# Designing an antibody Fv against a nuclear transport factor 2 domain protein

The target was a nuclear transport factor 2 domain-containing protein from Helotiales.

Target sequence: MGVPKDTTRNATEAFVLEFHATADSLTTDGLEKFYGKNAILRFGNEEEVKGVDGIRKFFEGVFPLLKSMKHELVDVDRIGNKIYQSVFITYVVKDDPEEREIKIPVLGKMFLIQDGEEEGKMSRFEVFANPSEVFARIEDVLNMA

Starting Fv, numbered sequentially along each chain: VH: QVQLVQSGGGLVKPGGSLRLSCAASGFTFSKYRASWIRQAPGKGLEWVSDISASGKRIEYADFVKGRLTISRDNVKNSMYLHMNSLRVEDTAVYYCARRQRSNAVWGQGTLVTVSA VL: EIVMTQSPGTLSLSPGETATLSCRASQMYFFAKPAWYQQRRGQAPRLLIYGNSELATDTPDRFRGSGSGTDFILTISRLEPEDFAVYYCQYGGFYQLTFGQGTKLEIK

Predicted structure:
Amino acid sequence: MGVPKDTTRNATEAFVLEFHATADSLTTDGLEKFYGKNAILRFGNEEEVKGVDGIRKFFEGVFPLLKSMKHELVDVDRIGNKIYQSVFITYVVKDDPEEREIKIPVLGKMFLIQDGEEEGKMSRFEVFANPSEVFARIEDVLNMA
Amino acid sequence: QVQLVQSGGGLVKPGGSLRLSCAASGFTFSKYRASWIRQAPGKGLEWVSDISASGKRIEYADFVKGRLTISRDNVKNSMYLHMNSLRVEDTAVYYCARRQRSNAVWGQGTLVTVSA
Amino acid sequence: EIVMTQSPGTLSLSPGETATLSCRASQMYFFAKPAWYQQRRGQAPRLLIYGNSELATDTPDRFRGSGSGTDFILTISRLEPEDFAVYYCQYGGFYQLTFGQGTKLEIK
Repeated sequence: MGVPKDTTRNATEAFVLEFHATADSLTTDGLEKFYGKNAILRFGNEEEVKGVDGIRKFFEGVFPLLKSMKHELVDVDRIGNKIYQSVFITYVVKDDPEEREIKIPVLGKMFLIQDGEEEGKMSRFEVFANPSEVFARIEDVLNMA
Repeated sequence: QVQLVQSGGGLVKPGGSLRLSCAASGFTFSKYRASWIRQAPGKGLEWVSDISASGKRIEYADFVKGRLTISRDNVKNSMYLHMNSLRVEDTAVYYCARRQRSNAVWGQGTLVTVSA
Repeated sequence: EIVMTQSPGTLSLSPGETATLSCRASQMYFFAKPAWYQQRRGQAPRLLIYGNSELATDTPDRFRGSGSGTDFILTISRLEPEDFAVYYCQYGGFYQLTFGQGTKLEIK
């Protein structure tokens, strides 16, 4: 007889995987499923992006530069209202003649809304990553003759 | 030594057409993105269009609405702005500029006047 | 479409003083950095600062770019007579770049 599984961990992993799949679609449709109206995004060393509409605009500036993005979940933990996720993200830059895959280690920290109409959505999402290799490749591709 | 030399401006009636030219010298133009930027009399700088080094990727400001078309001829080290259906509000000095991250090399500017 | 707002519209100072020019973007682009341009009367614009804080070729070190996110600042120390001109910030994504409306720096 095996040990009972922690259903909270399974639900947490399912939420994170669905979030990743939404991001991997390279569209901003469905952001409101995950982000509260007044959510704050902090990506890498960039300044905070305020509100779900601001977050949408932020990603609309990035997603068209990519051919593909693929999250691979390494580990996930929930502690109270926070979810910590360790992932690798593999990027391919749009119009890259080499279709070079760029794999970045990323840590994400989600802060969940604990009550009210938006309970279970993020009030804040912090992304710890160095995306410089991806953006250097974007610039190279744009300057190719 | 490194320069962009512009030509092709002038006076045109509303609804008219012009072609602006920008010729590069002193560097390999085909290795760089390029921009058109305009400045109406007494006003600020306004980005018009960008073209990639190969010419395969082109972006326009929203106000262009298909009336202005950027192109390049890397054999002639030149870039063009084809202007159609011109309006009085298109009256401006038009600059071409070489782009990498930012616009480091600028042409001298070409005046386009659209007047009835 | 992004809107770049510069302030003040006009700044009146004397040589030797320090000028502080502000620029704000209406949205943040991922991994984007502003540039600053100087335009003297009757001349084409000239690049001063790129990558937020990097001096362009021949830019005197009295020019300094700073700020982050959507709020950017150009500081000009020990103003020289040739520094009285119009200044534009420029910001945007990898394709579209938008200029601010300009700040005129004039002699008091």

All structures and outcomes here were predicted rather than measured, and real binding may differ.

## 1. Light-chain positions 30 and 96

Light-chain p.Phe30Met + p.Gln96Trp was expected to improve on the starting design, the initial reference. Phe30 had lain against target Phe43, Glu46, Phe58, Val62, Pro131 and Phe135. Met30 settled among target Phe43, Phe58, Phe59 and Val62, forming a backbone-to-backbone hydrogen bond with Phe58. Its flexible side chain may have fitted this hydrophobic cluster more easily than a rigid ring.

Light-chain Trp96 reached target Gly61, whereas Gln96 had lacked a stable partner. Either substitution could have supplied the gain, and both were carried into the new reference.

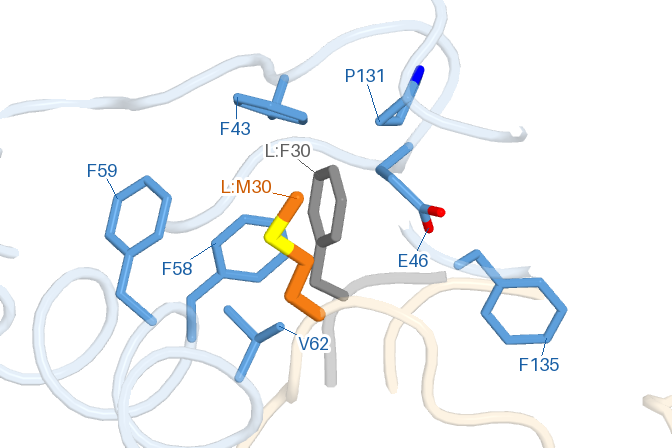
Light-chain p.Phe30Met is shown with the old side chain gray, the new one orange, and target residues including Phe43, Phe58, Phe59 and Val62 blue. In every panel, a dashed line is a polar contact in that particular model; the text follows the consensus of the predictions, so the two can differ.

## 2. Light-chain positions 29 and 30

Light-chain p.Tyr29Trp + p.Met30Ile was expected to hurt greatly. In the reference, Tyr29 rested against target Lys57 and Met30 occupied the hydrophobic cluster. The variant could not be placed reliably, so its contacts were unknown. Isoleucine branches close to the backbone and may have fitted poorly where methionine lay, but the pairing left the cause open. Neither substitution was kept.

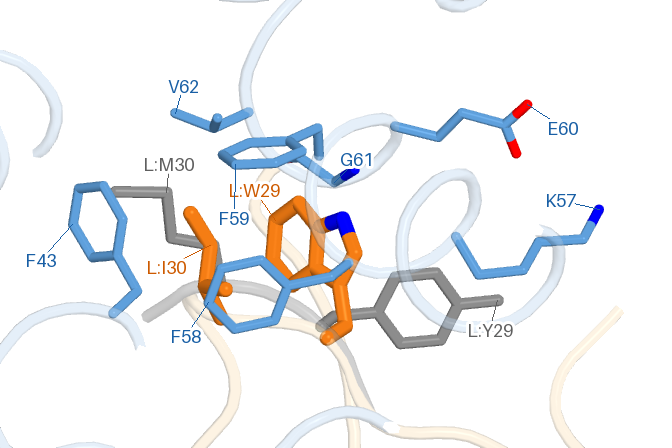
Light-chain p.Tyr29Trp + p.Met30Ile is overlaid on the reference pose, near target Phe43, Lys57, Phe58 and Val62.

## 3. Heavy-chain position 57 and light-chain position 33

Heavy-chain p.Arg57Tyr + light-chain p.Lys33Arg was expected to hurt badly, and the reference stood. Heavy-chain Arg57 had formed a salt bridge with target Asp95 and touched Leu142. Tyr57 instead lay against target Lys94 and Asp95, hydrogen-bonding to the latter. Light-chain Arg33 turned a marginal contact with target Glu46 into a salt bridge, while light-chain Trp96 lost target Gly61. Gaining a charge pair was thus no guarantee of a better design.

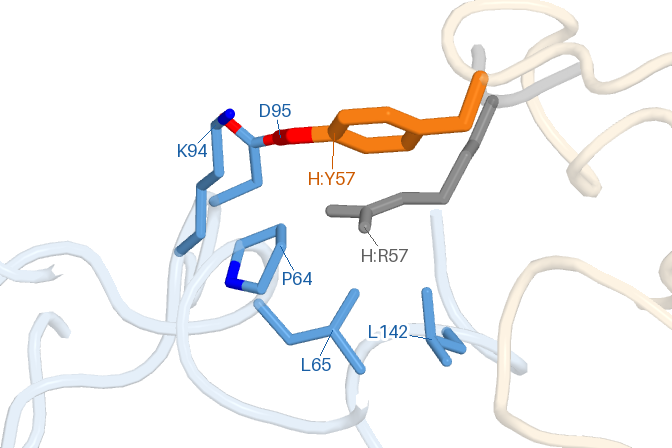
Heavy-chain p.Arg57Tyr appears with target Lys94, Asp95 and Leu142.

## 4. Light-chain positions 28 and 30

Light-chain p.Met28Tyr + p.Met30Trp was expected to hurt severely and was dropped. Met28 had contacted target Glu47 and Phe58, beside the cluster holding Met30. With both CDR-L1 methionines replaced, no dependable arrangement of the complex emerged. Bulky rings may have crowded this surface, although there were no reliable new contacts to confirm it.

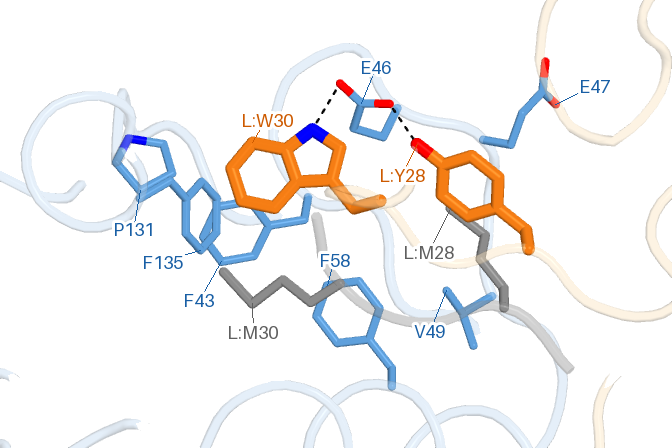
Light-chain p.Met28Tyr + p.Met30Trp is drawn near target Phe43, Glu47, Phe58 and Phe135.

## 5. Light-chain position 31

Light-chain p.Phe31Asn was expected to help, and it entered the reference. Phe31 had leaned on target Val62, Pro131 and Phe135. Asn31 retained Phe135 and gained a backbone-mediated hydrogen bond with target Glu46.

Other contacts shifted too. Heavy-chain Arg33 took over a salt bridge to target Glu139 from heavy-chain Arg101. Target Leu142 lost light-chain Phe94 but gained heavy-chain Ser52 and a backbone hydrogen bond with heavy-chain Ala53, while the bridge between heavy-chain Arg57 and target Asp95 disappeared. The benefit belonged to this one substitution, but may have arisen partly from a resettling of the whole interface.

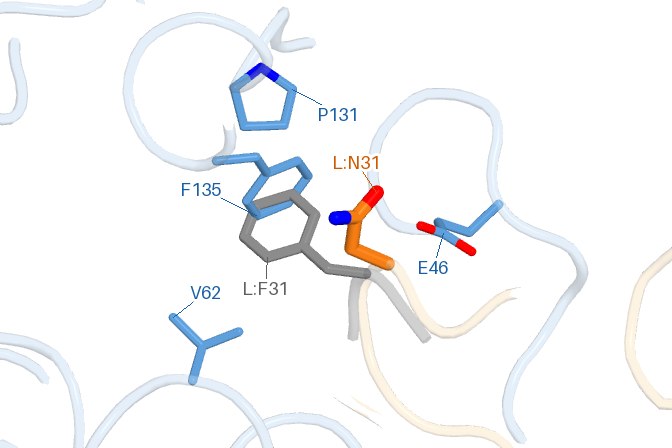
Light-chain p.Phe31Asn is shown beside target Glu46, Val62, Pro131 and Phe135.

## 6. Heavy-chain position 57 and light-chain position 31

Heavy-chain p.Arg57Lys + light-chain p.Asn31Thr was expected to hurt greatly and was not retained. Arg57 had touched target Leu65 near the like-charged Lys94, whereas Lys57 formed a salt bridge with target Asp95. Thr31 contacted target Val62 and Phe135, exchanging the Glu46 hydrogen bond for one to the Gly61 backbone.

The contacts recently gained by heavy-chain Arg33, Ser52 and Ala53 vanished. These modest substitutions may therefore have undone the arrangement that accompanied Asn31.

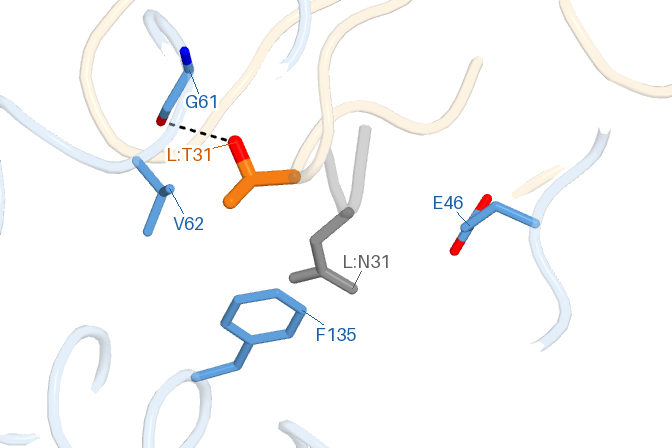
Light-chain p.Asn31Thr appears among target Glu46, Gly61, Val62 and Phe135.

## 7. Light-chain positions 29 and 94

For light-chain p.Tyr29Leu + p.Phe94Leu, the expected harm was large, so the reference was unchanged. Phe94 in CDR-L3 had spanned target Val62, Leu65, Phe135, Ile138 and Glu139, all in helices. Leu94 kept only Leu65, Phe135 and Ile138. Leu29 merely grazed target Lys57, the partner of Tyr29, and Phe58, and heavy-chain Arg57 lost target Leu65. The smaller side chains plausibly left the interface less well filled, though their shares could not be separated.

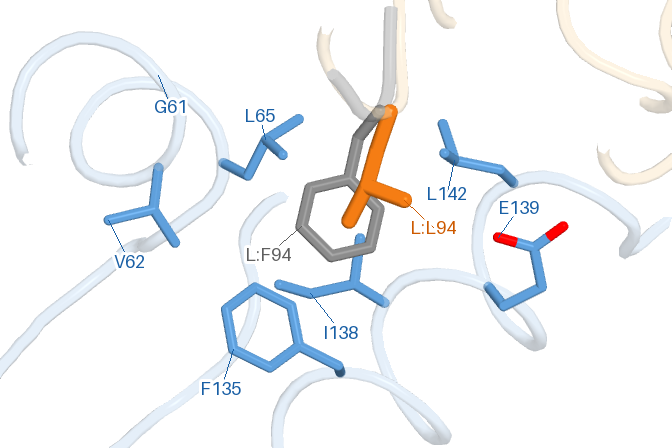
Light-chain p.Phe94Leu is drawn with target Val62, Leu65, Phe135, Ile138 and Glu139.

## 8. Heavy-chain positions 30 and 57

Heavy-chain p.Ser30Gly + p.Arg57Phe was expected to hurt and was set aside. Position 30 only brushed target Ala145 with either residue. Phe57 kept arginine's contact with target Leu65 and added Lys94, Asp95 and Leu142. Light-chain Tyr95 gained target Leu142, while light-chain Phe94 lost Val62. A nonpolar ring beside charged groups, or a looser CDR-H1 containing glycine, could have outweighed the broader contact.

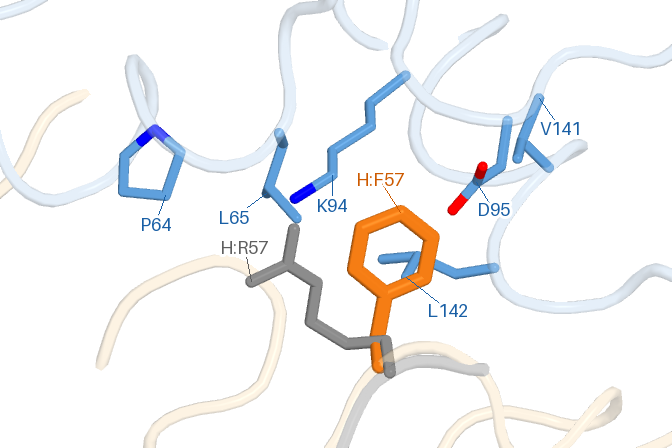
Heavy-chain p.Arg57Phe is shown near target Leu65, Lys94, Asp95 and Leu142.

## 9. Heavy-chain position 101 and light-chain position 95

Together, heavy-chain p.Arg101Ser + light-chain p.Tyr95Lys were expected to hurt. Ser101 gave up arginine's faint contact with target Glu139. Lys95 stayed on target Leu65 but lacked tyrosine's hydrogen bond to the Glu60 backbone.

Heavy-chain Ser52 and Ala53 also lost their hold on target Leu142, and Ala53 left Met144. These losses may have outweighed the return of the heavy-chain Arg57 bridge to target Asp95 and the light-chain Phe94 contact with Leu142. The reference remained in place.

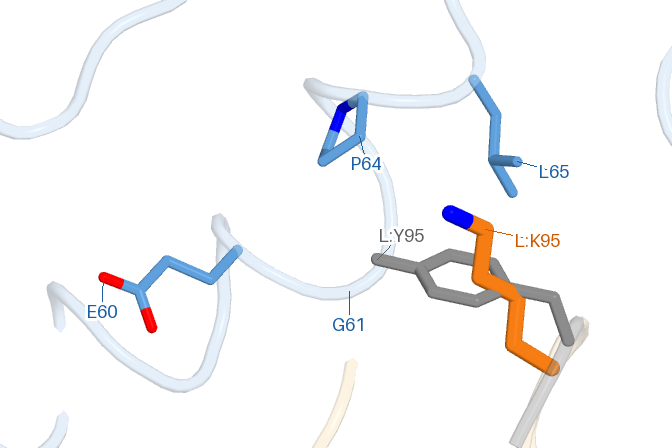
Light-chain p.Tyr95Lys appears beside target Glu60, Gly61, Pro64 and Leu65.

## 10. Heavy-chain position 53 and light-chain position 28

Heavy-chain p.Ala53Leu + light-chain p.Met28Glu was expected to hurt severely and was discarded. Ala53 had sat against target Asn143 and Met144, bonded backbone to backbone with Leu142. Met28 had lain along target Glu46, Glu47, Val49 and Phe58. The variant's position on the target was too uncertain to interpret. Repulsion between Glu28 and the target glutamates was one plausible cause, and crowding by Leu53 another.

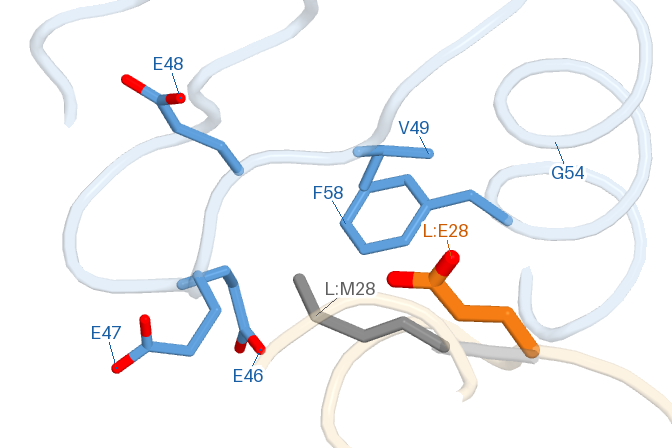
Light-chain p.Met28Glu is drawn near target Glu46, Glu47, Val49 and Phe58.

## 11. Heavy-chain position 57

On its own, heavy-chain p.Arg57Tyr was expected to hurt, so arginine stayed. Tyr57 preserved the contact with target Leu65, added Asp95 and Leu142, and hydrogen-bonded to Asp95 and the Lys94 backbone. It also removed a positive charge near target Lys94. These local changes looked favorable and did not explain the result. Farther away, heavy-chain Arg33 lost its salt bridge to target Glu139, a change of uncertain importance.

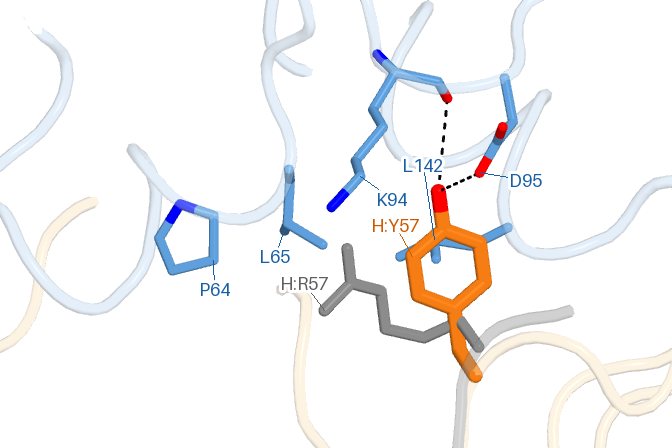
Heavy-chain p.Arg57Tyr is shown with target Leu65, Lys94, Asp95 and Leu142.

## 12. Heavy-chain position 52 and light-chain position 94

Heavy-chain p.Ser52Thr + light-chain p.Phe94Ile was expected to make little difference, and the reference was retained. Thr52 had less contact with target Leu142 than serine had. Ile94 kept target Leu65 and Ile138, lost Val62, Phe135 and Glu139, and picked up Leu142. That new hydrophobic contact may have compensated, and a ring at position 94 appeared dispensable in this combination.

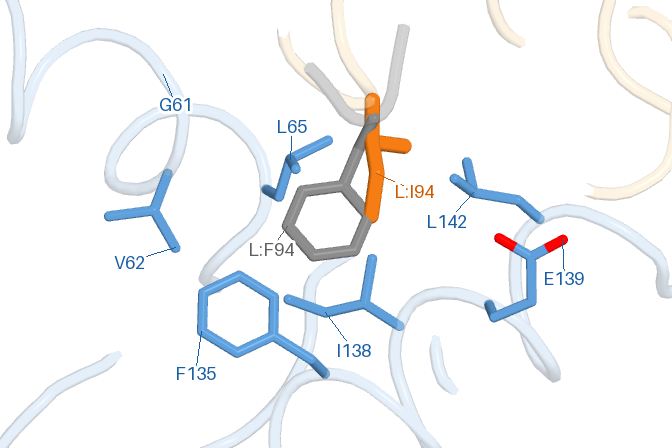
Light-chain p.Phe94Ile appears among target Leu65, Phe135, Ile138 and Leu142.

## 13. Heavy-chain position 33 and light-chain position 95

Heavy-chain p.Arg33Gln + light-chain p.Tyr95Arg was expected to help, and both substitutions joined the reference. Gln33 surrendered the salt bridge to target Glu139 but stayed against Leu142 and made a backbone-mediated hydrogen bond with Asn143. The bridge was evidently not essential.

Arg95 preserved tyrosine's hydrogen bond to the target Glu60 backbone and extended its contact from Leu65 to Gly61 and Pro64. A long side chain tipped with hydrogen-bond donors may have suited this helix surface. Light-chain Trp96 also gained target Glu60, while light-chain Phe94 left Glu139. Neither substitution could be credited alone.

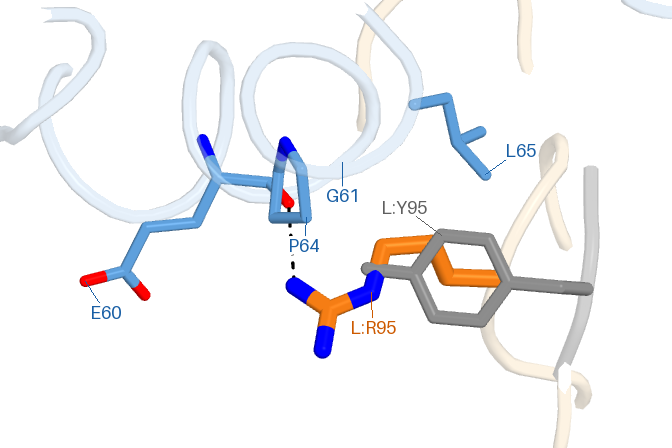
Light-chain p.Tyr95Arg is drawn beside target Glu60, Gly61, Pro64 and Leu65.

## 14. Heavy-chain position 101 and light-chain position 29

Heavy-chain p.Arg101Ser + light-chain p.Tyr29Trp was expected neither to help nor to hurt, and was not adopted. Ser101 lost a marginal contact with target Glu139. Trp29 only skimmed target Glu46, Lys57 and Phe58, where tyrosine had rested on Lys57. This tolerance pointed toward light-chain Ile30 in trial 2 and light-chain Lys95 in trial 9 as the likelier liabilities, although the reference had since changed.

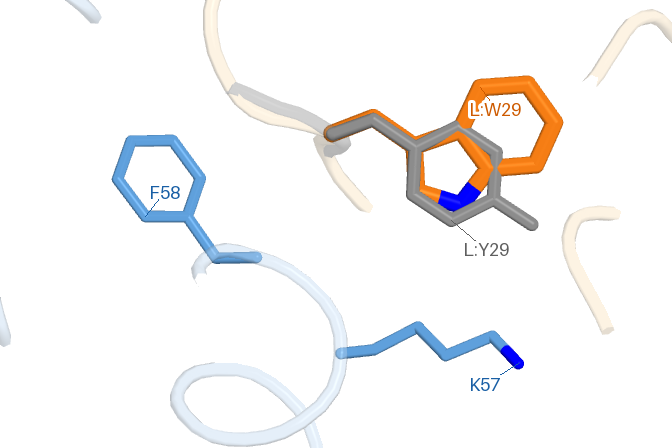
Light-chain p.Tyr29Trp is shown with target Lys57 and Phe58.

## 15. Heavy-chain position 33 and light-chain position 94

Heavy-chain p.Gln33Glu + light-chain p.Phe94Ile was expected to hurt and was not kept. Glu33 preserved glutamine's contacts with target Leu142 and Asn143, and heavy-chain Arg101 gained target Glu139. Ile94 held target Leu65 and reached Leu142 but lost Val62, Phe135 and, unlike in trial 12, Ile138. The cost may have come from this thinner hydrophobic contact or from adding a negative charge near target Glu139.

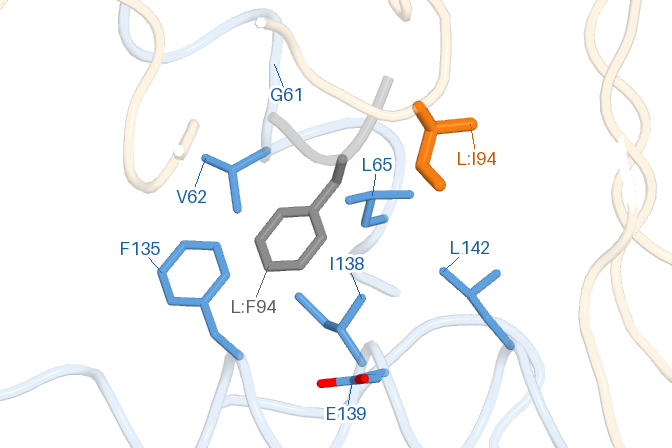
Light-chain p.Phe94Ile appears with target Val62, Leu65, Phe135, Ile138 and Leu142.

## The resulting design and what the target favored

The best design came from trial 13 and carried heavy-chain p.Arg33Gln with light-chain p.Phe30Met + p.Phe31Asn + p.Tyr95Arg + p.Gln96Trp. It was predicted to be far better than the start, with a confidently modelled interface.

Final sequence: VH: QVQLVQSGGGLVKPGGSLRLSCAASGFTFSKYQASWIRQAPGKGLEWVSDISASGKRIEYADFVKGRLTISRDNVKNSMYLHMNSLRVEDTAVYYCARRQRSNAVWGQGTLVTVSA VL: EIVMTQSPGTLSLSPGETATLSCRASQMYMNAKPAWYQQRRGQAPRLLIYGNSELATDTPDRFRGSGSGTDFILTISRLEPEDFAVYYCQYGGFRWLTFGQGTKLEIK

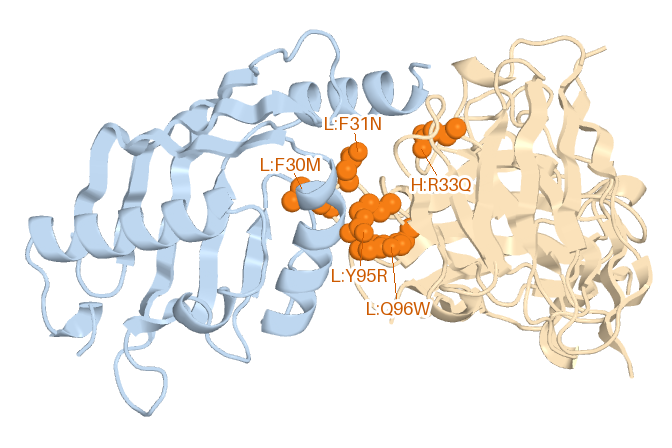
The final complex is shown with the target pale blue, the binder pale orange and the substituted side chains as orange spheres.

On the light chain, the predictions favored flexible, hydrophobic methionines at 28 and 30 around target Phe58, and a small, polar asparagine at 31 near target Glu46. They favored phenylalanine at 94 between target Leu65, Phe135 and Ile138, although isoleucine was tolerated in one pairing. Light-chain Arg95 and Trp96, each introduced with a partner, covered the target helix around Glu60 and Gly61.

On the heavy chain, the favored design placed neutral Gln33 and small Ser52, Ala53 and Ser54 along target Leu142 to Ala145, where backbone hydrogen bonds could form. It kept Arg57 against target Pro64, Leu65 and Leu142, and every variant replacing that arginine fared worse.

The predictions argued against rings at heavy-chain 57 and, on evidence from paired substitutions only, against bulky or branched replacements for the light-chain methionines, acidic residues near target glutamates, and enlarging heavy-chain Ala53. Overall, they favored hydrophobic fit and backbone hydrogen bonds more consistently than added salt bridges.